The target is a NADAR domain-containing protein.

Target sequence: MKETKDFVFFWGKQDVFSNFYYSPFKHQGQLFNWSEQAVMYRKAKLFGADKIAMQIMRAQTPEECKQLGRSRQIPFDDKVWQENREKVYLEVLFDKFSNPKLKSILLKTGSKTLAEASPFDKIWGIGIDCNHPDATNPSKWRGLNLLGKTLEKVRETVTEME

Starting minibinder sequence: VIDFERFSEEEVEKNRKILERLIAEAAAAERSGDGKATRRRIDRLESRIRLLAIYLAGYRRQQ

Structure prediction before any mutation:
């Protein structure tokens, strides 16, 4: 995790903002170990893939959760997922960051821009690494940074509830 | 004896008032224009509205 005056860059499962970070939490009455697990469970349920959803609940790693959520046995519709994925992430991450220790870390980022500095992920990350000269210029990012934007929305909500 | 019901009702009322304010702000923002900055502001307001509504619904279920 790299912090500047105006930015927090994260990438990797050791960073609390990562979907692969181990931190048990409740979401909709169920216990999840990773936010990736909860998101993939919600995706499987959205498309009626109950057997895959149960396999996700038994997963031993966040990588397994991601692989199961990509199963061809899910009757996946990309447009429906694109219309729902931001809502799903918002709700899951809100519950994850209701943990007092994680909430404190999120709130300590203040009003800084949260950015997933993945050189490979152009949807959830910025599409460049944190040492790239354009990392601190959002108009030059190569990714949407949906994960960072979602975390900022959670931070604003939690701040207002304080 | 601590009154957990009074404490819970006060917290619910506080957050309900925040929710009402955010809904009013989103409605006002929609009337003020349709630029890129305005759309971003509305999107952030709608996200906060969603999360507070879910919190309040879940809080009532637990009571």

All structures and changes in binding described here come from computation, and none has been measured.

## Variant 1

Four substitutions in the binder's second helix, D43P, R48F, R50M and I54S, are together predicted to impair binding. Neither the starting design nor this variant settles into a reliable position on the target, so there are no contacts to compare. Proline tends to disrupt a helix and serine offers less nonpolar surface than isoleucine, but the loss cannot be traced to any one change. The starting design remains the parent sequence, the best so far and the one on which the next variant is built.

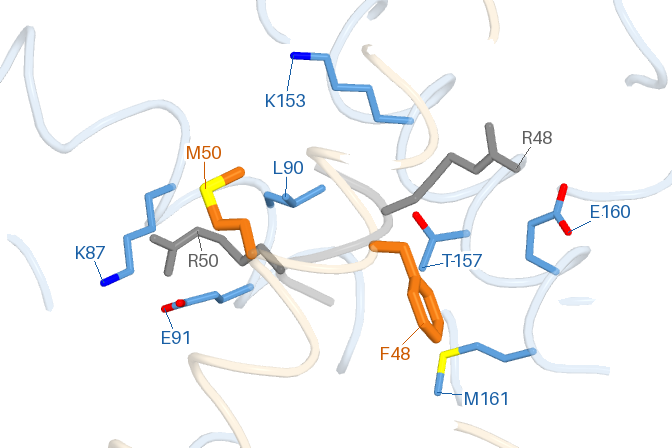
R48F and R50M with target residues including K87, E91, T157 and E160; in the close-ups, old side chains are gray, new ones orange and target residues blue. Throughout, dashed lines are the polar contacts of just the one model drawn; the text follows the consensus of the predictions, so the two can differ.

## Variant 2

With L22F in the binder's first helix and S47A in its second, predicted affinity is lower. One substitution adds aromatic bulk and the other removes a hydroxyl group. The placement on the target is uncertain both before and after, so contacts cannot explain the result, and neither substitution is kept.

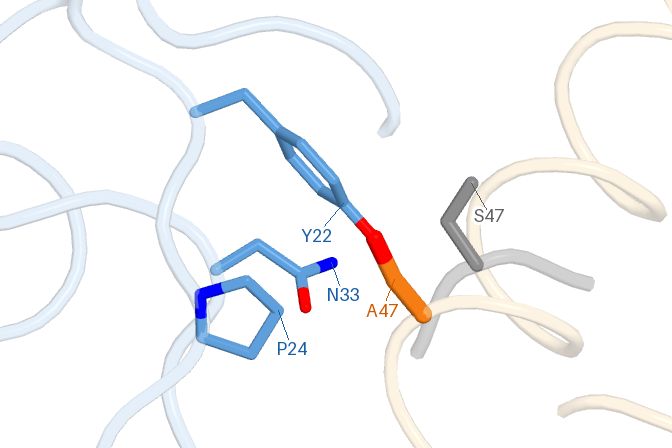
S47A with target residues Y22, P24 and N33, the old binder overlaid on the new pose.

## Variant 3

E5F, in the binder's N-terminal loop, and R48K, in the second helix, are expected to help. The binder now takes up a defined position. Its K48 lies against the target's E156 and T157 and forms a salt bridge with the target's E160, while its F5 makes no consistent contact in this model.

Lysine suits this acidic patch because its methylene groups can rest on the surface while its amino group reaches a carboxylate. Arginine is also positive, however, so charge alone does not explain the gain, and the phenylalanine may contribute indirectly. Both substitutions enter the parent sequence.

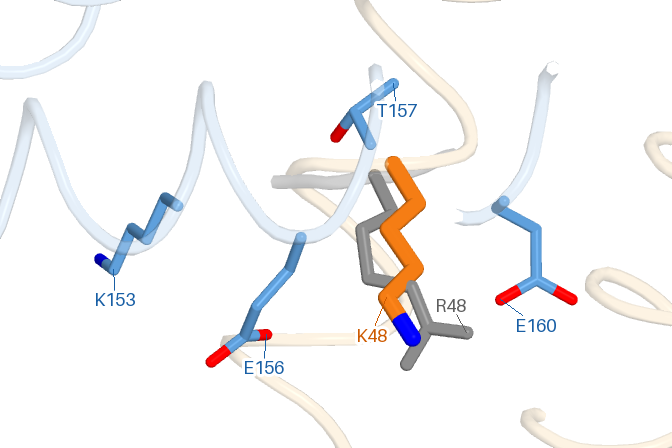
R48K with target residues K153, E156, T157 and E160.

## Variant 4

L51M, in the second helix, is predicted to destabilize the complex severely. In the parent sequence, the binder's L51 nestles among the target's L90, F94, V154 and T157, a largely hydrophobic cluster drawn from two helices. With methionine there, the binder no longer docks reliably.

Because this is a single substitution, the effect belongs to position 51. Methionine is also hydrophobic and similar in volume, but it is unbranched and more flexible, which suggests that the site depends on leucine's shape. L51 stays.

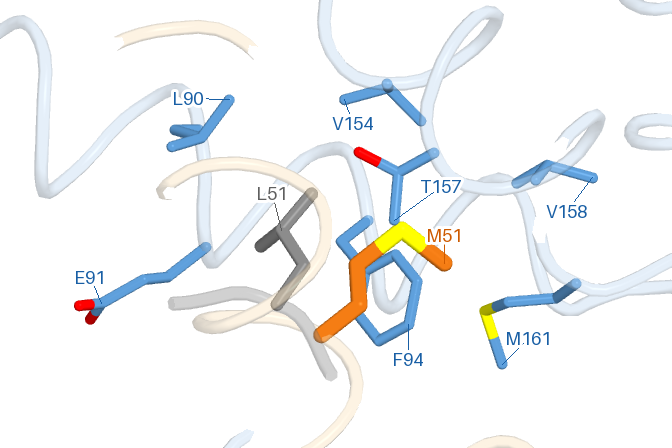
L51M overlaid on the parent's pose, with target residues including L90, F94, V154 and T157.

## Variant 5

Pairing F4Y in the N-terminal loop with L22Q in the first helix is expected to hurt a great deal. The binder's F4 rests against the target's K26 in the parent sequence, and its L22 only grazes the target's E160. The variant has no dependable binding position.

Both substitutions make a nonpolar side chain more polar. The tyrosine hydroxyl may be hard to accommodate, or glutamine may weaken the packing between the binder's own helices. These possibilities cannot be separated, and both substitutions are dropped.

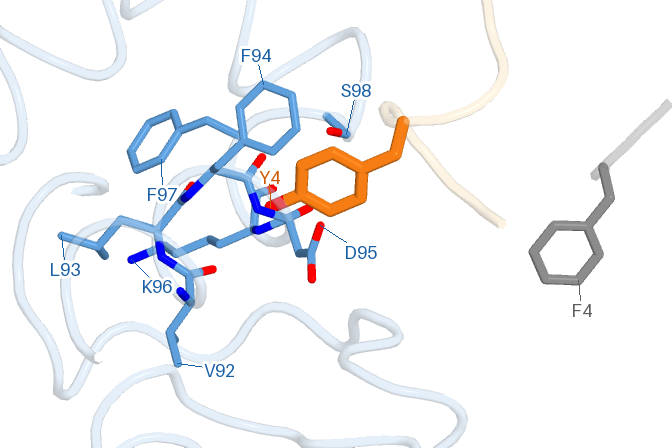
F4Y overlaid on the parent's pose, with target residues including F94, D95, F97 and S98.

## Variant 6

The variant carrying K48R, R50L, L52I and I54V, all in the second helix, underperforms badly in silico. All four positions touch the target in the parent sequence. The binder's K48 pairs with the target's E160, and its R50 pairs with the target's E91 while lying close to the target's positive K87. The binder's L52 and I54 meet the target's M161 and E91, respectively.

After the changes, no well-defined complex is predicted. Three of the substitutions look conservative, but even these alter the reach or branching of a side chain. Any of the four could be responsible, and the parent sequence is unchanged.

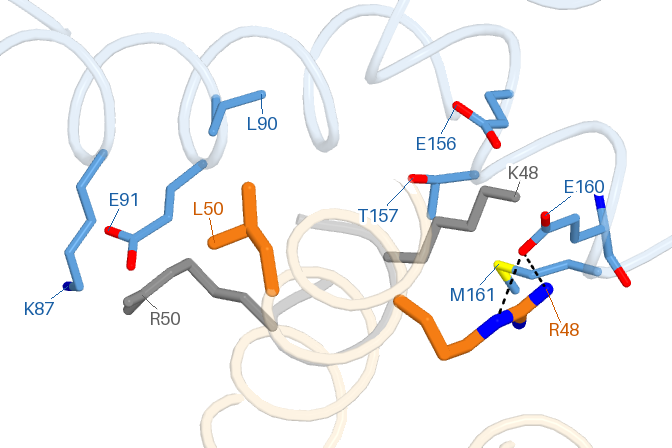
R50L and K48R with target residues including K87, E91, E156 and E160.

## Variant 7

R50L on its own is predicted to improve binding greatly. The binder's R50 has a mixed environment, with a salt bridge to the target's E91 but a like charge nearby on the target's K87. Leucine gives up the salt bridge, removes the repulsion and keeps contact with K87, presumably along that lysine's nonpolar stem. Farther away, the binder's F4 gains contacts with the target's F25, S98 and N99.

A plausible reading is that the salt bridge does not repay the cost of holding two positive charges together, and that the binder seats better without the arginine. The result also suggests that the loss in variant 6 comes from the other substitutions or from their combination with this one. R50L joins the parent sequence.

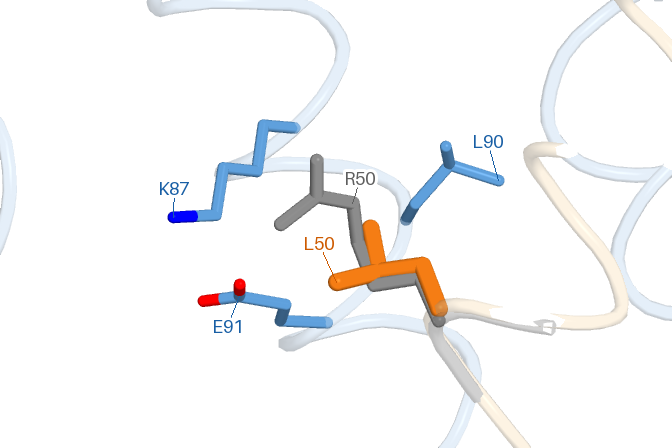
R50L with target residues K87, L90 and E91.

## Variant 8

Predicted affinity is higher with I23K in the first helix and S47A in the second. Binder position 23 makes no lasting contact with the target as either residue. At position 47, serine touches only the target's K153, whereas alanine touches both K153 and L90. The binder's I2 also picks up contacts with the target's F25 and K26.

Alanine favors helix formation and presents a small nonpolar face to the target's leucine, so it is a reasonable source of the gain, although I23K may share the credit. S47A also appears in variant 2, where a different partner substitution and an unsettled parent make it hard to judge. Both substitutions are carried forward.

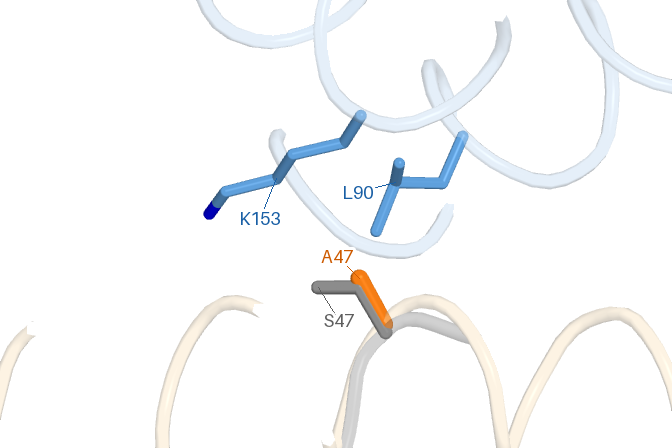
S47A with target residues L90 and K153.

## Variant 9

R21N and L22Y in the first helix, combined with I54T and Y55K in the second, are predicted to impair binding sharply. In the parent sequence, the binder's R21 forms a salt bridge with the target's E160, which the binder's L22 also brushes. The binder's I54 leans on the target's E91, and its Y55 lies against the target's F94 and M161.

The variant cannot be placed with confidence. Asparagine lacks the charge for the salt bridge, threonine reduces nonpolar surface, and lysine puts a charge where an aromatic ring meets two hydrophobic side chains. Each is a possible cause, as is the bulkier Y22, and none is kept.

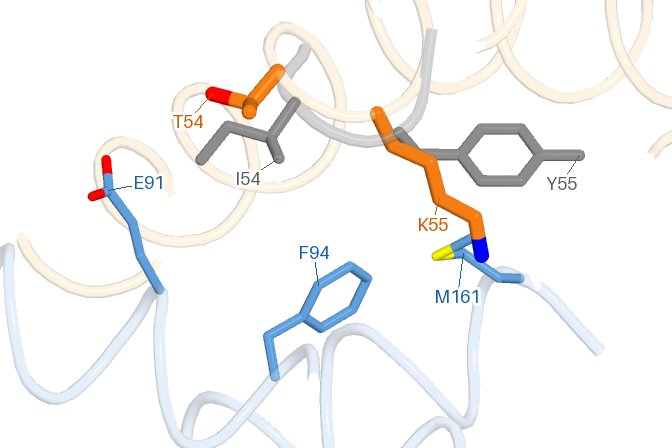
Y55K and I54T with target residues E91, F94 and M161.

## Variant 10

D43Q and R44K, neighbors in the second helix, are expected to hurt. The binder's D43 forms a salt bridge with the target's K153, despite sitting near the target's acidic E86, and glutamine makes no consistent contact in its place. The binder's R44 forms a salt bridge with the target's E156, which the shorter lysine hardly reaches. The contact between the binder's I2 and the target's K26 also disappears.

Losing two salt bridges probably outweighs any relief from the repulsion with E86. Compare variant 7, where the charged residue gives way to one that still touches the target. D43 and R44 are retained.

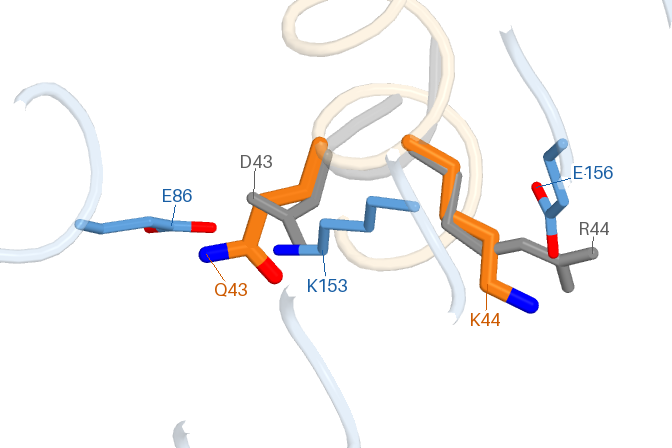
R44K and D43Q with target residues E86, K153 and E156.

## Variant 11

With K14V in the first helix, predicted affinity is far lower. The binder's K14 donates a hydrogen bond to the backbone of the target's M161, at the end of a helix near the C-terminus. Valine's side chain cannot make that bond, and the binder's position becomes uncertain.

Carbonyl groups at the C-terminal end of a helix often lack partners, which makes a lysine amino group a good match. Valine is also a poor helix former, so this variant alone leaves two explanations open. K14 stays.

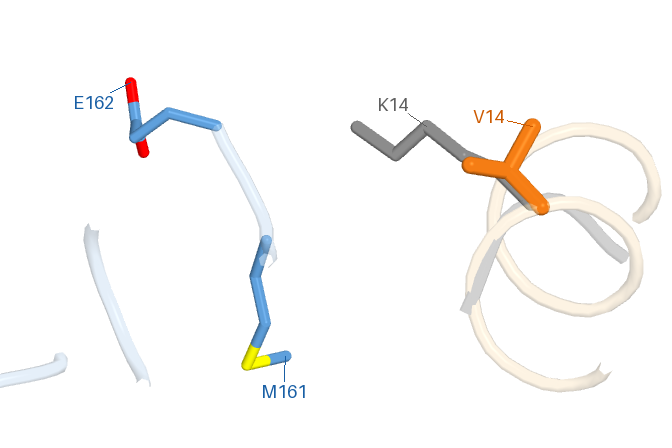
K14V overlaid on the parent's pose, with target residues M161 and E162.

## Variant 12

Together, A47W, K48R, L51H and Y55K in the second helix are predicted to destabilize the complex profoundly. In the parent sequence, the binder's A47, L51 and Y55 run along one helical face and cover the target's L90, F94, V154 and M161, with the binder's K48 alongside, paired with the target's E160. No reliable arrangement survives the changes.

Tryptophan probably crowds the space that alanine fits, while histidine and lysine bring polar groups onto a hydrophobic surface. K48R and Y55K have each now appeared in two variants with large predicted losses, but never alone, so their individual effects are unknown. The parent sequence stands.

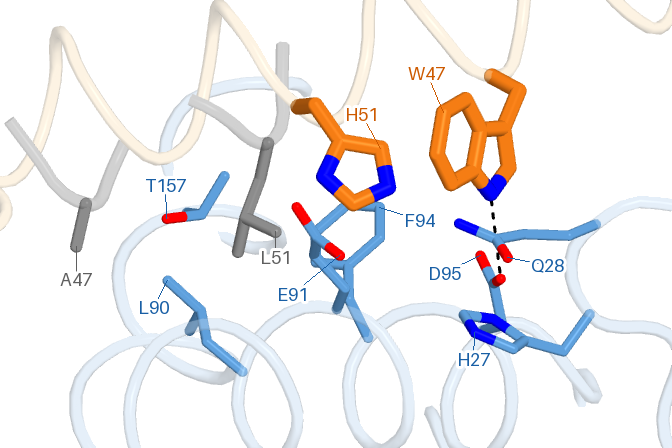
L51H and A47W with target residues including L90, E91, F94 and T157.

## Variant 13

K14L, in the first helix, underperforms by a wide margin in silico. As with valine, the side chain can no longer hydrogen-bond to the backbone of the target's M161, and the docking becomes unreliable.

Leucine is a good helix former, so helix propensity is an unlikely explanation for both results at this position. What valine and leucine share is the absence of a long side chain with a charged, hydrogen-bonding tip. That tip is probably what matters, and K14 is again retained.

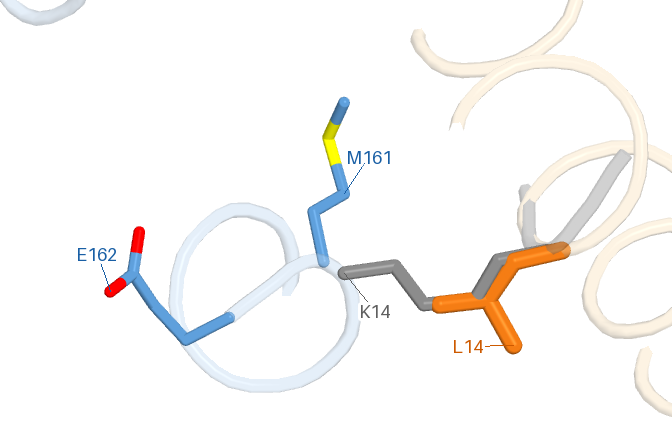
K14L overlaid on the parent's pose, with target residues M161 and E162.

## Variant 14

A variant with I2Y in the N-terminal loop, I18V and L22V in the first helix, and R40D in the second outperforms the parent sequence in silico. The binder's I2 touches the target's P24, F25, K26 and L31. Tyrosine keeps the contacts with P24 and L31, and its backbone now forms a hydrogen bond with the backbone of K26, in a strand of the target. Any residue has the atoms for such a bond, so the ring may help by positioning the loop.

The two valines draw back from the target's E160: the binder's V18 only skims it, and V22 has no regular contact. Binder position 40 makes no stable contact before or after. The new hydrogen bond is the most visible gain, but no substitution is isolated, and all four pass into the parent sequence.

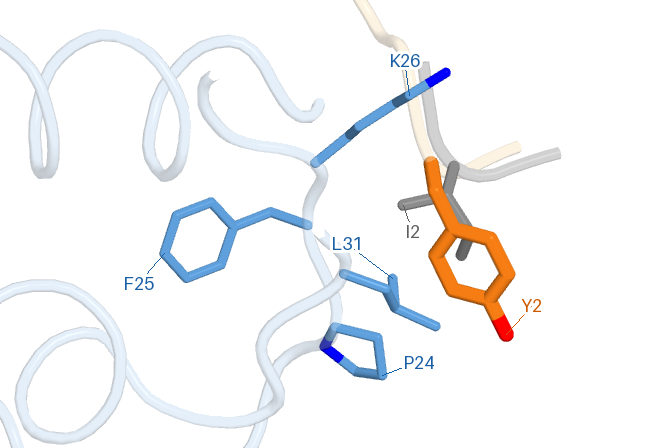
I2Y with target residues P24, F25, K26 and L31.

## Variant 15

G58K, late in the second helix, leaves predicted affinity essentially unchanged. The binder's G58 makes no consistent contact, whereas lysine reaches the target's D95 and forms a salt bridge. An ion pair at the edge of an interface competes with water and restricts a flexible side chain, which may explain why the added contact brings no clear benefit. The parent sequence keeps its glycine.

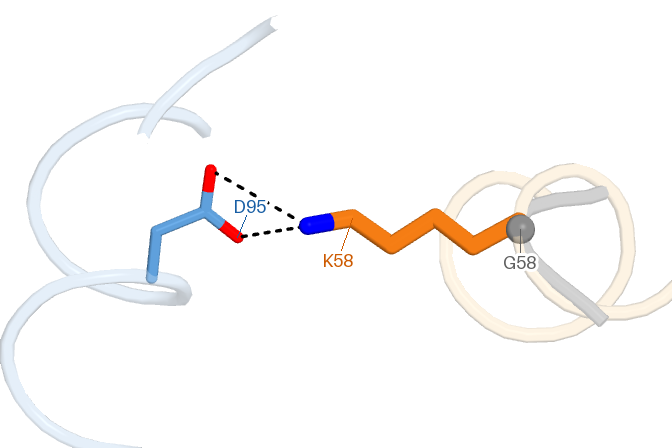
G58K with target residue D95.

## Variant 16

E11M, in the first helix, is expected to hurt substantially. Neither glutamate nor methionine at this binder position holds a contact with the target, so local contacts do not explain the result. The visible change is at the binder's Y2, which loses its contacts with the target's P24 and L31 and its backbone hydrogen bond with the target's K26. E11 may help to orient the N-terminal loop from within the binder, though that is an inference. The substitution is not kept.

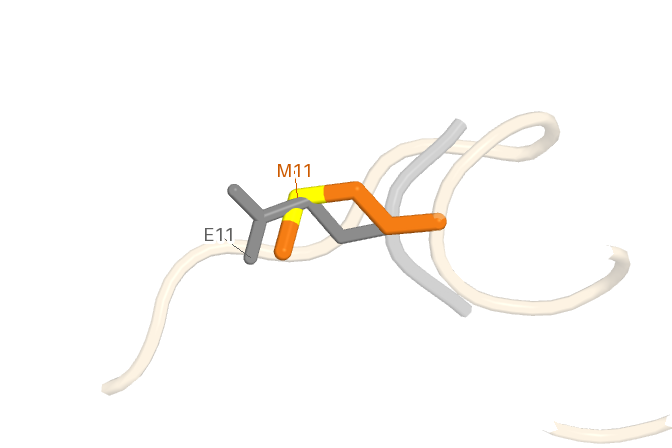
E11M, with no target residue close enough to be drawn.

## What the predictions favor

The best design overall is variant 14, which carries I2Y, E5F, I18V, L22V, I23K, R40D, S47A, R48K and R50L. Its predicted binding is far better than that of the starting design, and its interface is modelled with confidence.

Final sequence: VYDFFRFSEEEVEKNRKVLERVKAEAAAAERSGDGKATRDRIDRLEAKILLLAIYLAGYRRQQ

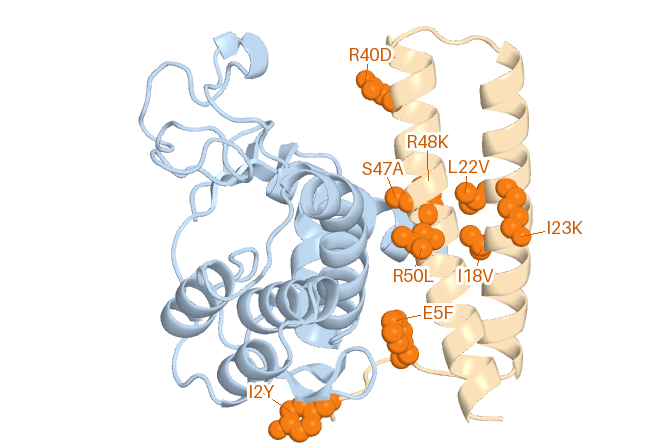
The whole final complex, with the target in pale blue, the binder in pale orange and the side chains that differ from the start as orange spheres.

The predictions favor a nonpolar face on the binder's second helix, laid across the target's L90, F94, V154, T157 and M161. Leucine at binder position 51 is central, with a small alanine at 47, leucine at 52 and an aromatic tyrosine at 55. Beside these, the binder's L50 and I54 rest on the target's K87 and E91, and leucine is strongly preferred to arginine at 50.

Around this core, the favored design uses polar side chains with the right charge and reach. The binder's D43 pairs with the target's K153, R44 with the target's E156, and both R21 and K48 with the target's E160. The binder's K14 hydrogen-bonds to the backbone of the target's M161, a residue that the binder's N15 also touches. In the binder's N-terminal loop, three aromatic residues extend the interface: Y2 meets the target's P24, K26 and L31, F4 meets its F25 and S98 to P100, and F5 meets its F94 and S98.

The single substitutions argue against methionine at binder position 51, aliphatic residues at 14, arginine at 50 next to the target's K87, and methionine at 11, even though that position lies outside the interface. With less certainty, the combined substitutions argue against bulk at 47, polar residues at 51 and 55, and giving up the salt bridges at 43 and 44. An extra salt bridge from position 58 to the target's D95 offers no clear predicted gain.